Client: The target is an Ig-like domain-containing protein from a species of the bacterium Erysipelothrix, and the sequence may be only one domain of it. The binder is a nanobody of 120 residues. Numbering is sequential along each chain as shown.

Target sequence: MRYPNPTVTVDKVENPTKIEATPAIAESSLKWVIKSGTTDIKSGTGSIITEDLKGLADGSYTVVFTERSPRGFNQRCSERFYSESTD
Starting nanobody: QVQLQESGGGLVQPGGSLRLSCAASGLTYSDNAMSWYRQAPGKERELVATTFSLVSKTQYADSVKGRFTISRDNAKNTVSLQMNSLKPEDTAVYYCNLREYGPLRSKRYWGQGTQVTVSS

What does the binding site look like?

Consultant: It is a mixed surface of strands and loops. The strands supply V10, S36, I41, G59, S60, Y61, R80, Y82 and S83; the loops supply K12, V13, E14, G37, A57, D58, E84, S85 and T86. So the target offers acidic residues (E14, D58, E84), a basic one (R80), and greasy or aromatic patches around V13, I41, Y61 and Y82. The nanobody faces it with its three binding loops, CDR1, CDR2 and CDR3. The structures here are computed, and so are the binding effects: believable perhaps, but never measured.

Client: Take the starting nanobody as the template. What does D31->E do in CDR1?

Consultant: D31 forms a salt bridge with the target's R80 and hydrogen bonds to S60 and Y82. The substitution leaves predicted binding about the same, so the template stays as it is. E31 keeps the salt bridge and the Y82 bond, adds packing on Y82, and loses the bond to S60. The likely reason for the near tie is that the negative charge facing R80 is preserved.

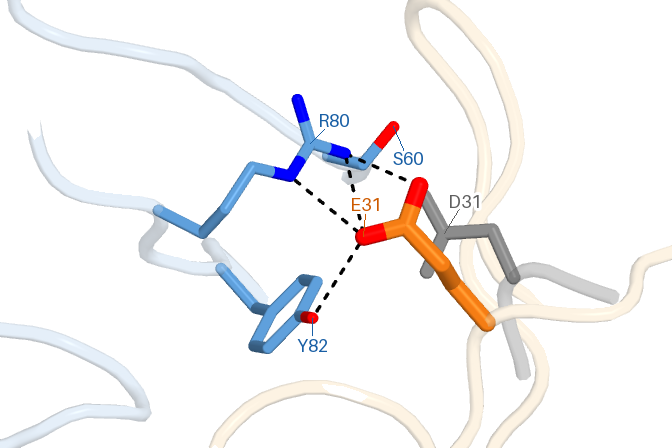
Close-up of D31->E, with the old side chain in gray, the new one in orange and the target's S60, R80 and Y82 in blue. Here and below, any dashes link polar atoms that lie close in one sampled model; the discussion ignores those that don't recur across predictions.

Client: In CDR3, what about Y101->E?

Consultant: Y101 packs on the target's G59, S60 and Y82. This variant is predicted to bind more weakly, and the template is unchanged. E101 still packs on the same three residues, but it brings a negative charge close to the target's E84. Repulsion between like charges probably accounts for the loss.

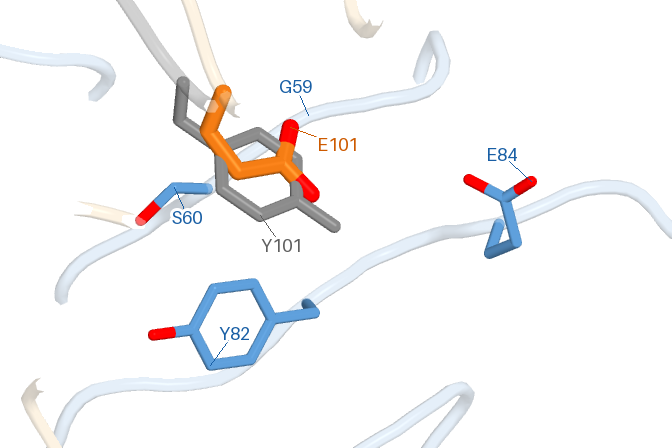
Close-up of Y101->E beside the target's G59, S60, Y82 and E84.

Client: Then what of the opposite charge at that position, Y101->R?

Consultant: The same contacts with G59, S60 and Y82 are at stake. Here the modelled interaction gets far weaker, and Y101 stays. The model finds no placement it can trust, so R101 cannot be assigned contacts. A positive charge near E84 might look attractive on paper, and the contacts do not explain why it fares so badly.

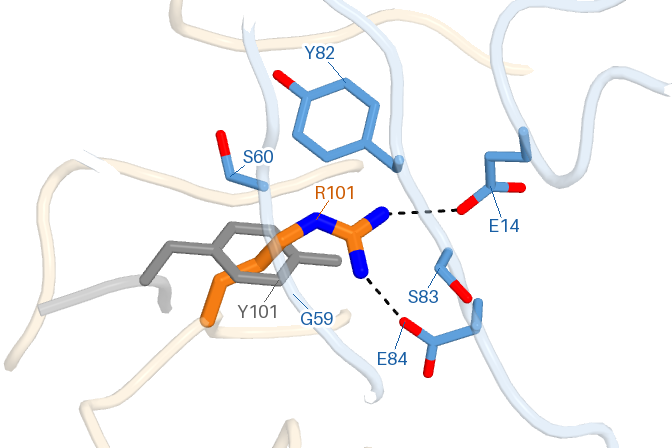
Close-up of Y101->R with the target's E14, G59, S60, Y82, S83 and E84.

Client: Further along CDR3, how does R108->Y fare?

Consultant: R108 makes salt bridges with the target's D58 and E84. Replacing it is predicted to weaken binding greatly, so the template keeps R108. Y108 retains only a hydrogen bond to E84. Nearby, Y101 gains a bond to E14 but no longer packs on G59 and S60. The plainest inference is that a neutral side chain cannot replace the positive charge between two acidic residues.

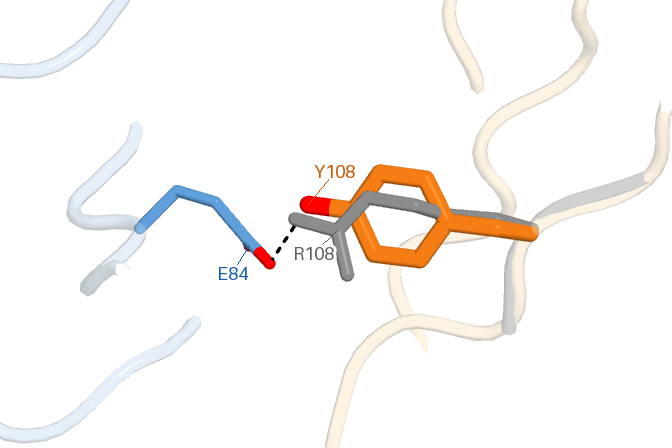
Close-up of R108->Y near the target's E84, with the old binder laid onto the new pose.

Client: Back to position 101: what does Y101->I do?

Consultant: It trades the aromatic ring that packs on G59, S60 and Y82 for a smaller, purely greasy side chain. The variant is predicted to bind far more weakly, and the template does not change. Its pose is too uncertain for new contacts to be read. Losing the ring and its hydroxyl may be part of the cause, though that alone does not explain why I101 does worse than E101.

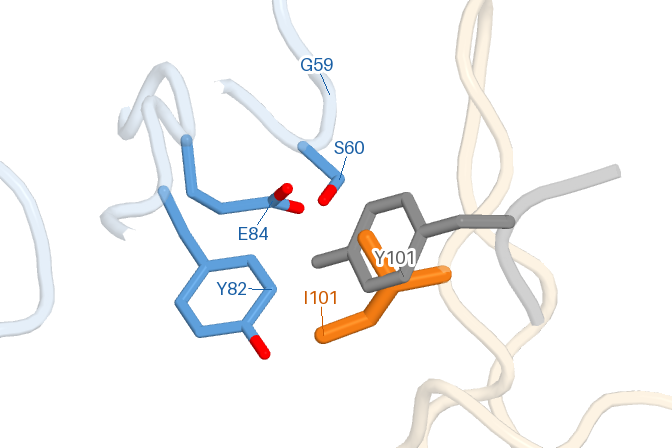
Close-up of Y101->I with the target's G59, S60, Y82 and E84.

Client: In CDR2, what happens with V55->G?

Consultant: V55 packs on the target's V13 and R80. With glycine there, the modelled interaction becomes far weaker, so V55 remains in the template. No dependable pose emerges for G55. Glycine has no side chain to fill the space, and the lost packing is the likely reason.

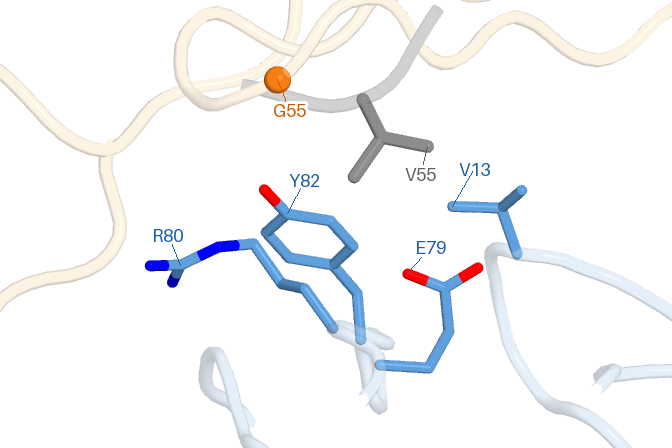
Close-up of V55->G with the target's V13, E79, R80 and Y82.

Client: And R99->E, in CDR3?

Consultant: R99 forms salt bridges with the target's E14 and E84 and also packs on E84. The substitution is predicted to cost a great deal of binding, and the template keeps its arginine. The model cannot place E99 with any confidence. Reversing the charge would set a third acid beside two others, so repulsion is the natural inference.

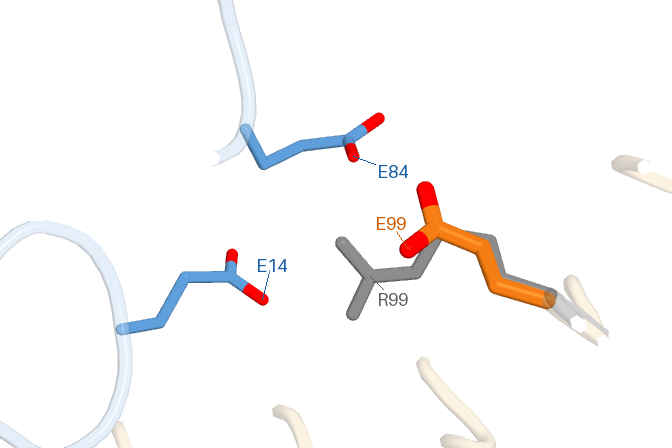
Close-up of R99->E near the target's E14 and E84, with the variant laid onto the earlier design's pose.

Client: Next in the same loop is P103->V. What does it change?

Consultant: P103 has no steady contact with the target. The variant is predicted to bind more tightly, so V103 is carried forward and the template now contains it. V103 packs on the target's S36. Elsewhere, D31 now packs on Y82, R99 packs on E14, and Y101 hydrogen-bonds to E14. The new side-chain contact probably helps, although the gains around it may matter as well.

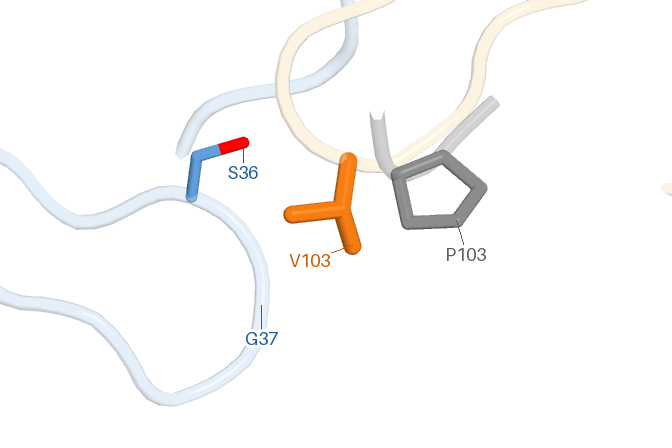
Close-up of P103->V near the target's S36 and G37, with the old binder laid onto the new pose.

Client: With V103 in place, what about a pair, L104->H and R105->N?

Consultant: L104 packs on the target's S36, I41 and Y61, and its backbone hydrogen-bonds to S36. R105 makes a backbone-to-backbone bond with D58. Together the two substitutions weaken the modelled interaction, so neither is kept. H104 loses all of L104's contacts and only grazes D58, V103 no longer packs on S36, and N105 retains the backbone bond. The loss of greasy packing at 104 is a reasonable suspect, but the pair does not isolate it.

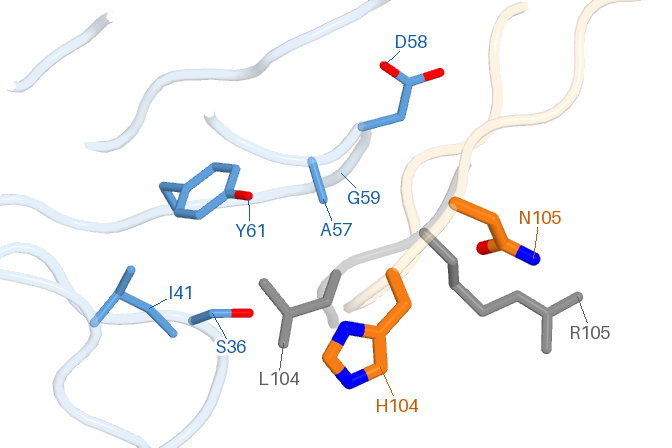
Close-up of L104->H and R105->N with the target's S36, I41, A57, D58, G59 and Y61.

Client: Another pair, this time in CDR2: F52->G with L54->F?

Consultant: F52 packs on the target's V13, E14 and Y82, while L54 packs on R80. The paired variant is predicted to bind far more weakly, and the template retains both original residues. Neither new residue has a pose clear enough to interpret. Removing the ring at 52 should cost packing, but the share due to each substitution is unknown.

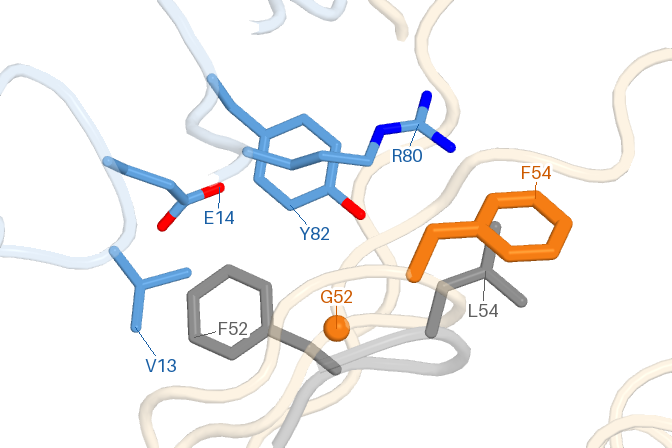
Close-up of F52->G and L54->F with the target's V13, E14, R80 and Y82.

Client: What does D31->L do in CDR1?

Consultant: D31 still has its salt bridge with R80 and its bonds to S60 and Y82, and in this template it packs on Y82 too. The substitution makes the modelled interaction far weaker, so D31 stays. L31 has no reliable placement. Leucine is uncharged and cannot pair with R80, which is the likeliest explanation.

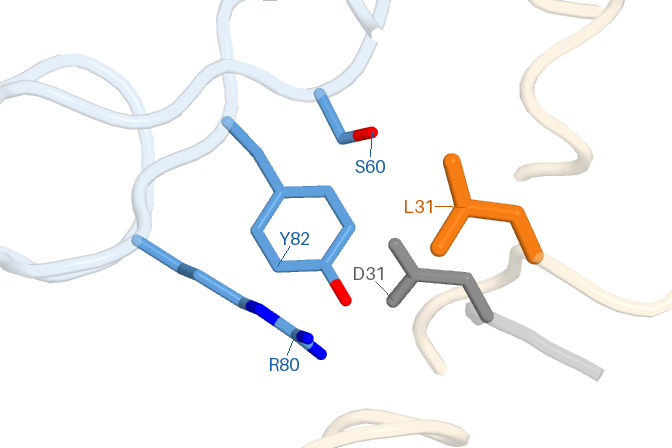
Close-up of D31->L with the target's S60, R80 and Y82.

Client: Now K57->R in CDR2 combined with R105->Y in CDR3?

Consultant: K57 packs on the target's V13, and R105 makes its backbone-to-backbone bond with D58. The pair is predicted to bind more tightly, so both substitutions join V103 in the template. R57 keeps the packing on V13, and its side chain adds a hydrogen bond to the backbone of V10. Y105 keeps the backbone bond. Around them, Y101 now packs on E84 and S106 bonds to D58 instead of E84, while R99 loses its packing on E14 and R108 its bond to the backbone of S85. The extra bond from R57 may contribute, but the two effects cannot be separated.

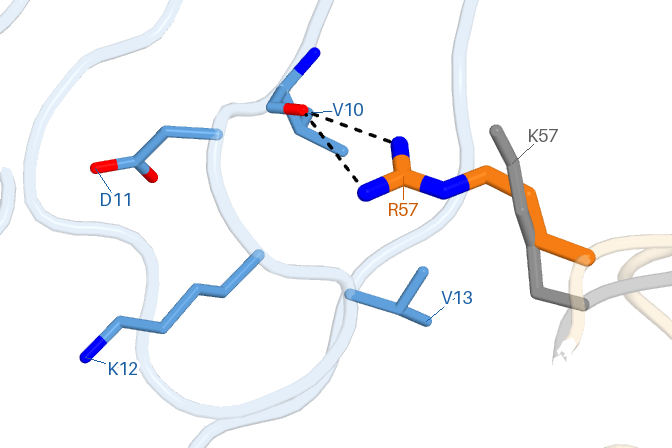
Close-up of K57->R with the target's V10, D11, K12 and V13.

Client: On that template, what about D31->Y?

Consultant: The contacts at risk are the salt bridge with R80, the bonds to S60 and Y82, and the packing on Y82. Predicted binding drops sharply, and D31 is retained. The variant yields no pose worth reading for Y31. Tyrosine can hydrogen-bond and stack, but it lacks the negative charge that suits R80, and that is probably the main problem.

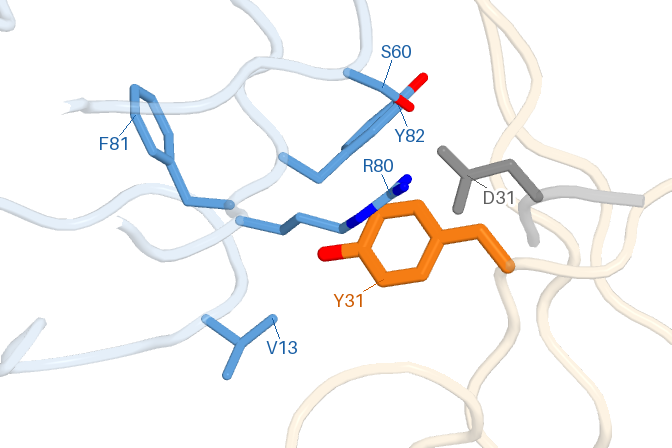
Close-up of D31->Y with the target's V13, S60, R80, F81 and Y82.

Client: And a smaller change at 101, Y101->F?

Consultant: Y101 hydrogen-bonds to the target's E14 and packs on G59, S60, Y82 and E84. The variant is predicted to bind more weakly, so tyrosine stays. F101 reproduces all of the packing but loses the bond to E14. Since phenylalanine differs from tyrosine only by the missing hydroxyl, the lost polar contact is the likely cause.

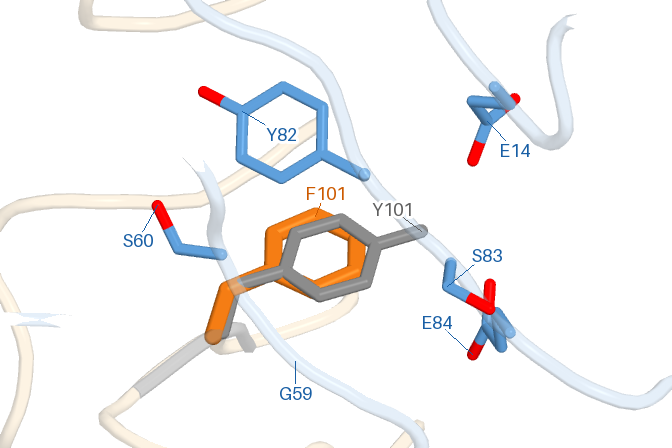
Close-up of Y101->F with the target's E14, G59, S60, Y82, S83 and E84.

Client: What if D31->T and V103->I are made together?

Consultant: D31 holds R80, S60 and Y82 as before, and V103 packs on S36. The modelled interaction gets far weaker with both changes, and the template takes neither. T31 only packs on Y82, with no salt bridge or hydrogen bond. I103 makes slight contact with S36 and G37, while L104 loses its backbone bond to S36 and its packing there. The missing charge at 31 is a plausible factor, but the larger side chain at 103 cannot be ruled out as another.

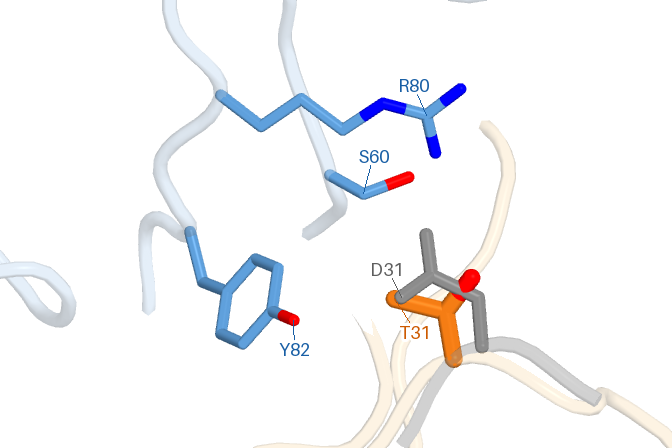
Close-up of D31->T, from the paired variant, with the target's S60, R80 and Y82.

Client: In CDR1, what does Y29->L do?

Consultant: Y29 has no steady contact with the target. The substitution is predicted to tighten binding, and L29 enters the template beside R57, V103 and Y105. L29 does not touch the target steadily either. The one recorded gain is elsewhere, a hydrogen bond from Y101 to E84. Any benefit would have to be indirect, and the contacts do not show how it arises.

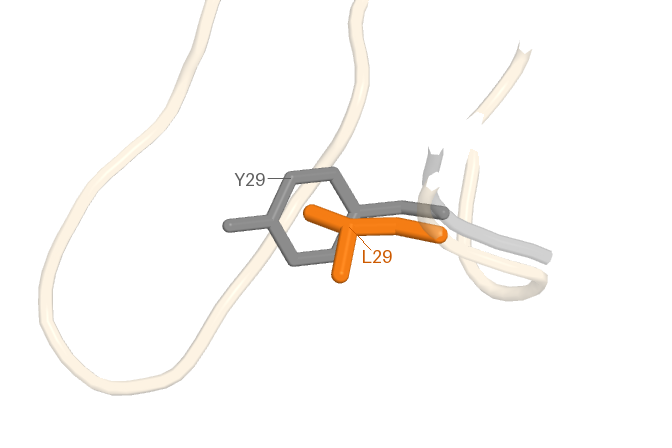
Close-up of Y29->L, where no target residue is close enough to be drawn.

Client: Does R99->E behave differently on this newer template?

Consultant: R99 still makes salt bridges with E14 and E84 and packs on E84. The variant is again predicted to bind far more weakly, and R99 is kept. As before, E99 cannot be placed with confidence. The changed surroundings do not rescue it, which fits the same inference of acid facing acid.

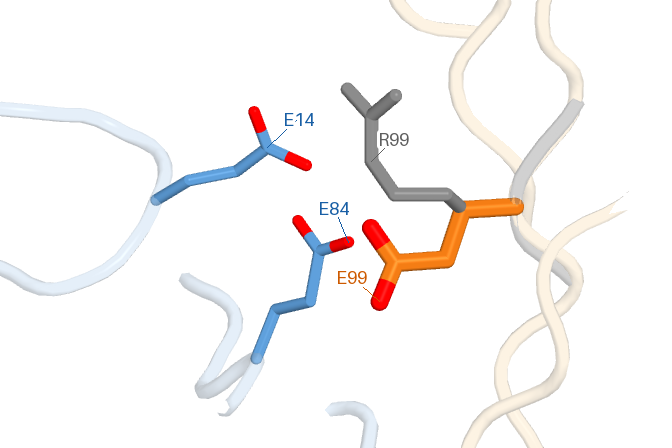
Close-up of R99->E on the newer template near the target's E14 and E84, with the variant laid onto the earlier design's pose.

Client: And R108->W?

Consultant: In this template R108 has a salt bridge with E84, packs on it, and hydrogen-bonds through its side chain to the backbone of S85. The modelled interaction becomes weaker with tryptophan, so the template stands. W108 still packs on E84 but has neither the salt bridge nor the bond to S85, and Y101 loses its bond to E84. As with tyrosine at this position, the absence of a positive charge is the likely reason.

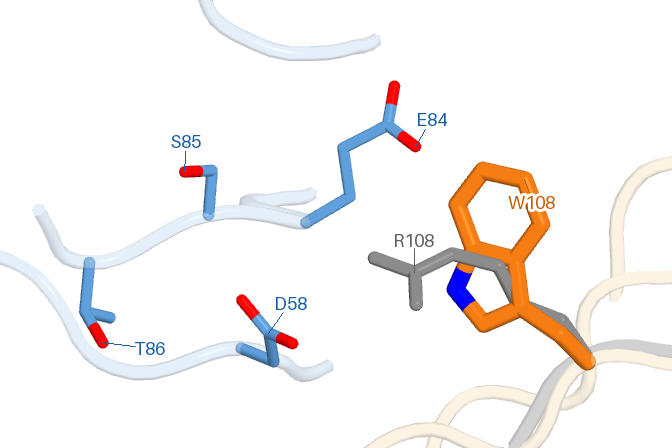
Close-up of R108->W with the target's D58, E84, S85 and T86.

Client: Which design comes out on top, then?

Consultant: The template carrying Y29->L, K57->R, P103->V and R105->Y. It is predicted to bind far more tightly than the starting nanobody, with a confidently modelled interface.

Final nanobody: QVQLQESGGGLVQPGGSLRLSCAASGLTLSDNAMSWYRQAPGKERELVATTFSLVSRTQYADSVKGRFTISRDNAKNTVSLQMNSLKPEDTAVYYCNLREYGVLYSKRYWGQGTQVTVSS

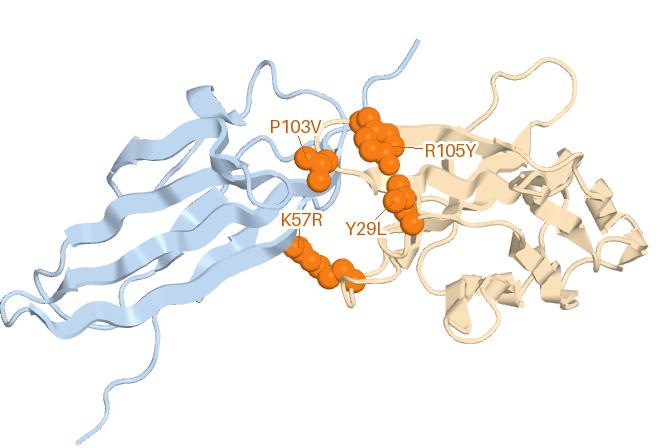
The whole final complex, with the target in pale blue, the binder in pale orange and the side chains that differ from the start as orange spheres.

Client: What does this target want from a binder?

Consultant: The predictions favor matching charge first. In CDR1, position 31 needs an acid to face the target's R80: D and E come out about equal, while L and Y fare far worse, as does T in its pair. In CDR3, positions 99 and 108 need a positive charge beside the target's acids. Avoid E at 99, which faces E14 and E84, and neutral aromatics at 108, which lose the salt bridge to E84.

Position 101 favors tyrosine, which combines packing on G59, S60 and Y82 with hydrogen bonds to E14 and E84. F keeps the packing without the hydroxyl and is weaker; E is weaker too, and R and I are far worse.

In CDR2, keep a side chain at 55 to pack on V13 and R80, since glycine there is very costly. F52 and L54 also appear worth keeping, though they were only changed together. R57 is a reasonable choice for its bond to the V10 backbone, but its gain came along with Y105.

At 103, valine is favored over proline and touches S36; isoleucine is doubtful, having been tried only alongside T31. L104 offers greasy packing near S36, I41 and Y61, and histidine looks unsuited, with the caveat that N105 came with it. Position 105 bonds to D58 through its backbone whether it is R, N or Y, so that contact does not depend on the side chain. Finally, L29 is favored without touching the target, a reminder that contacts do not explain every predicted gain.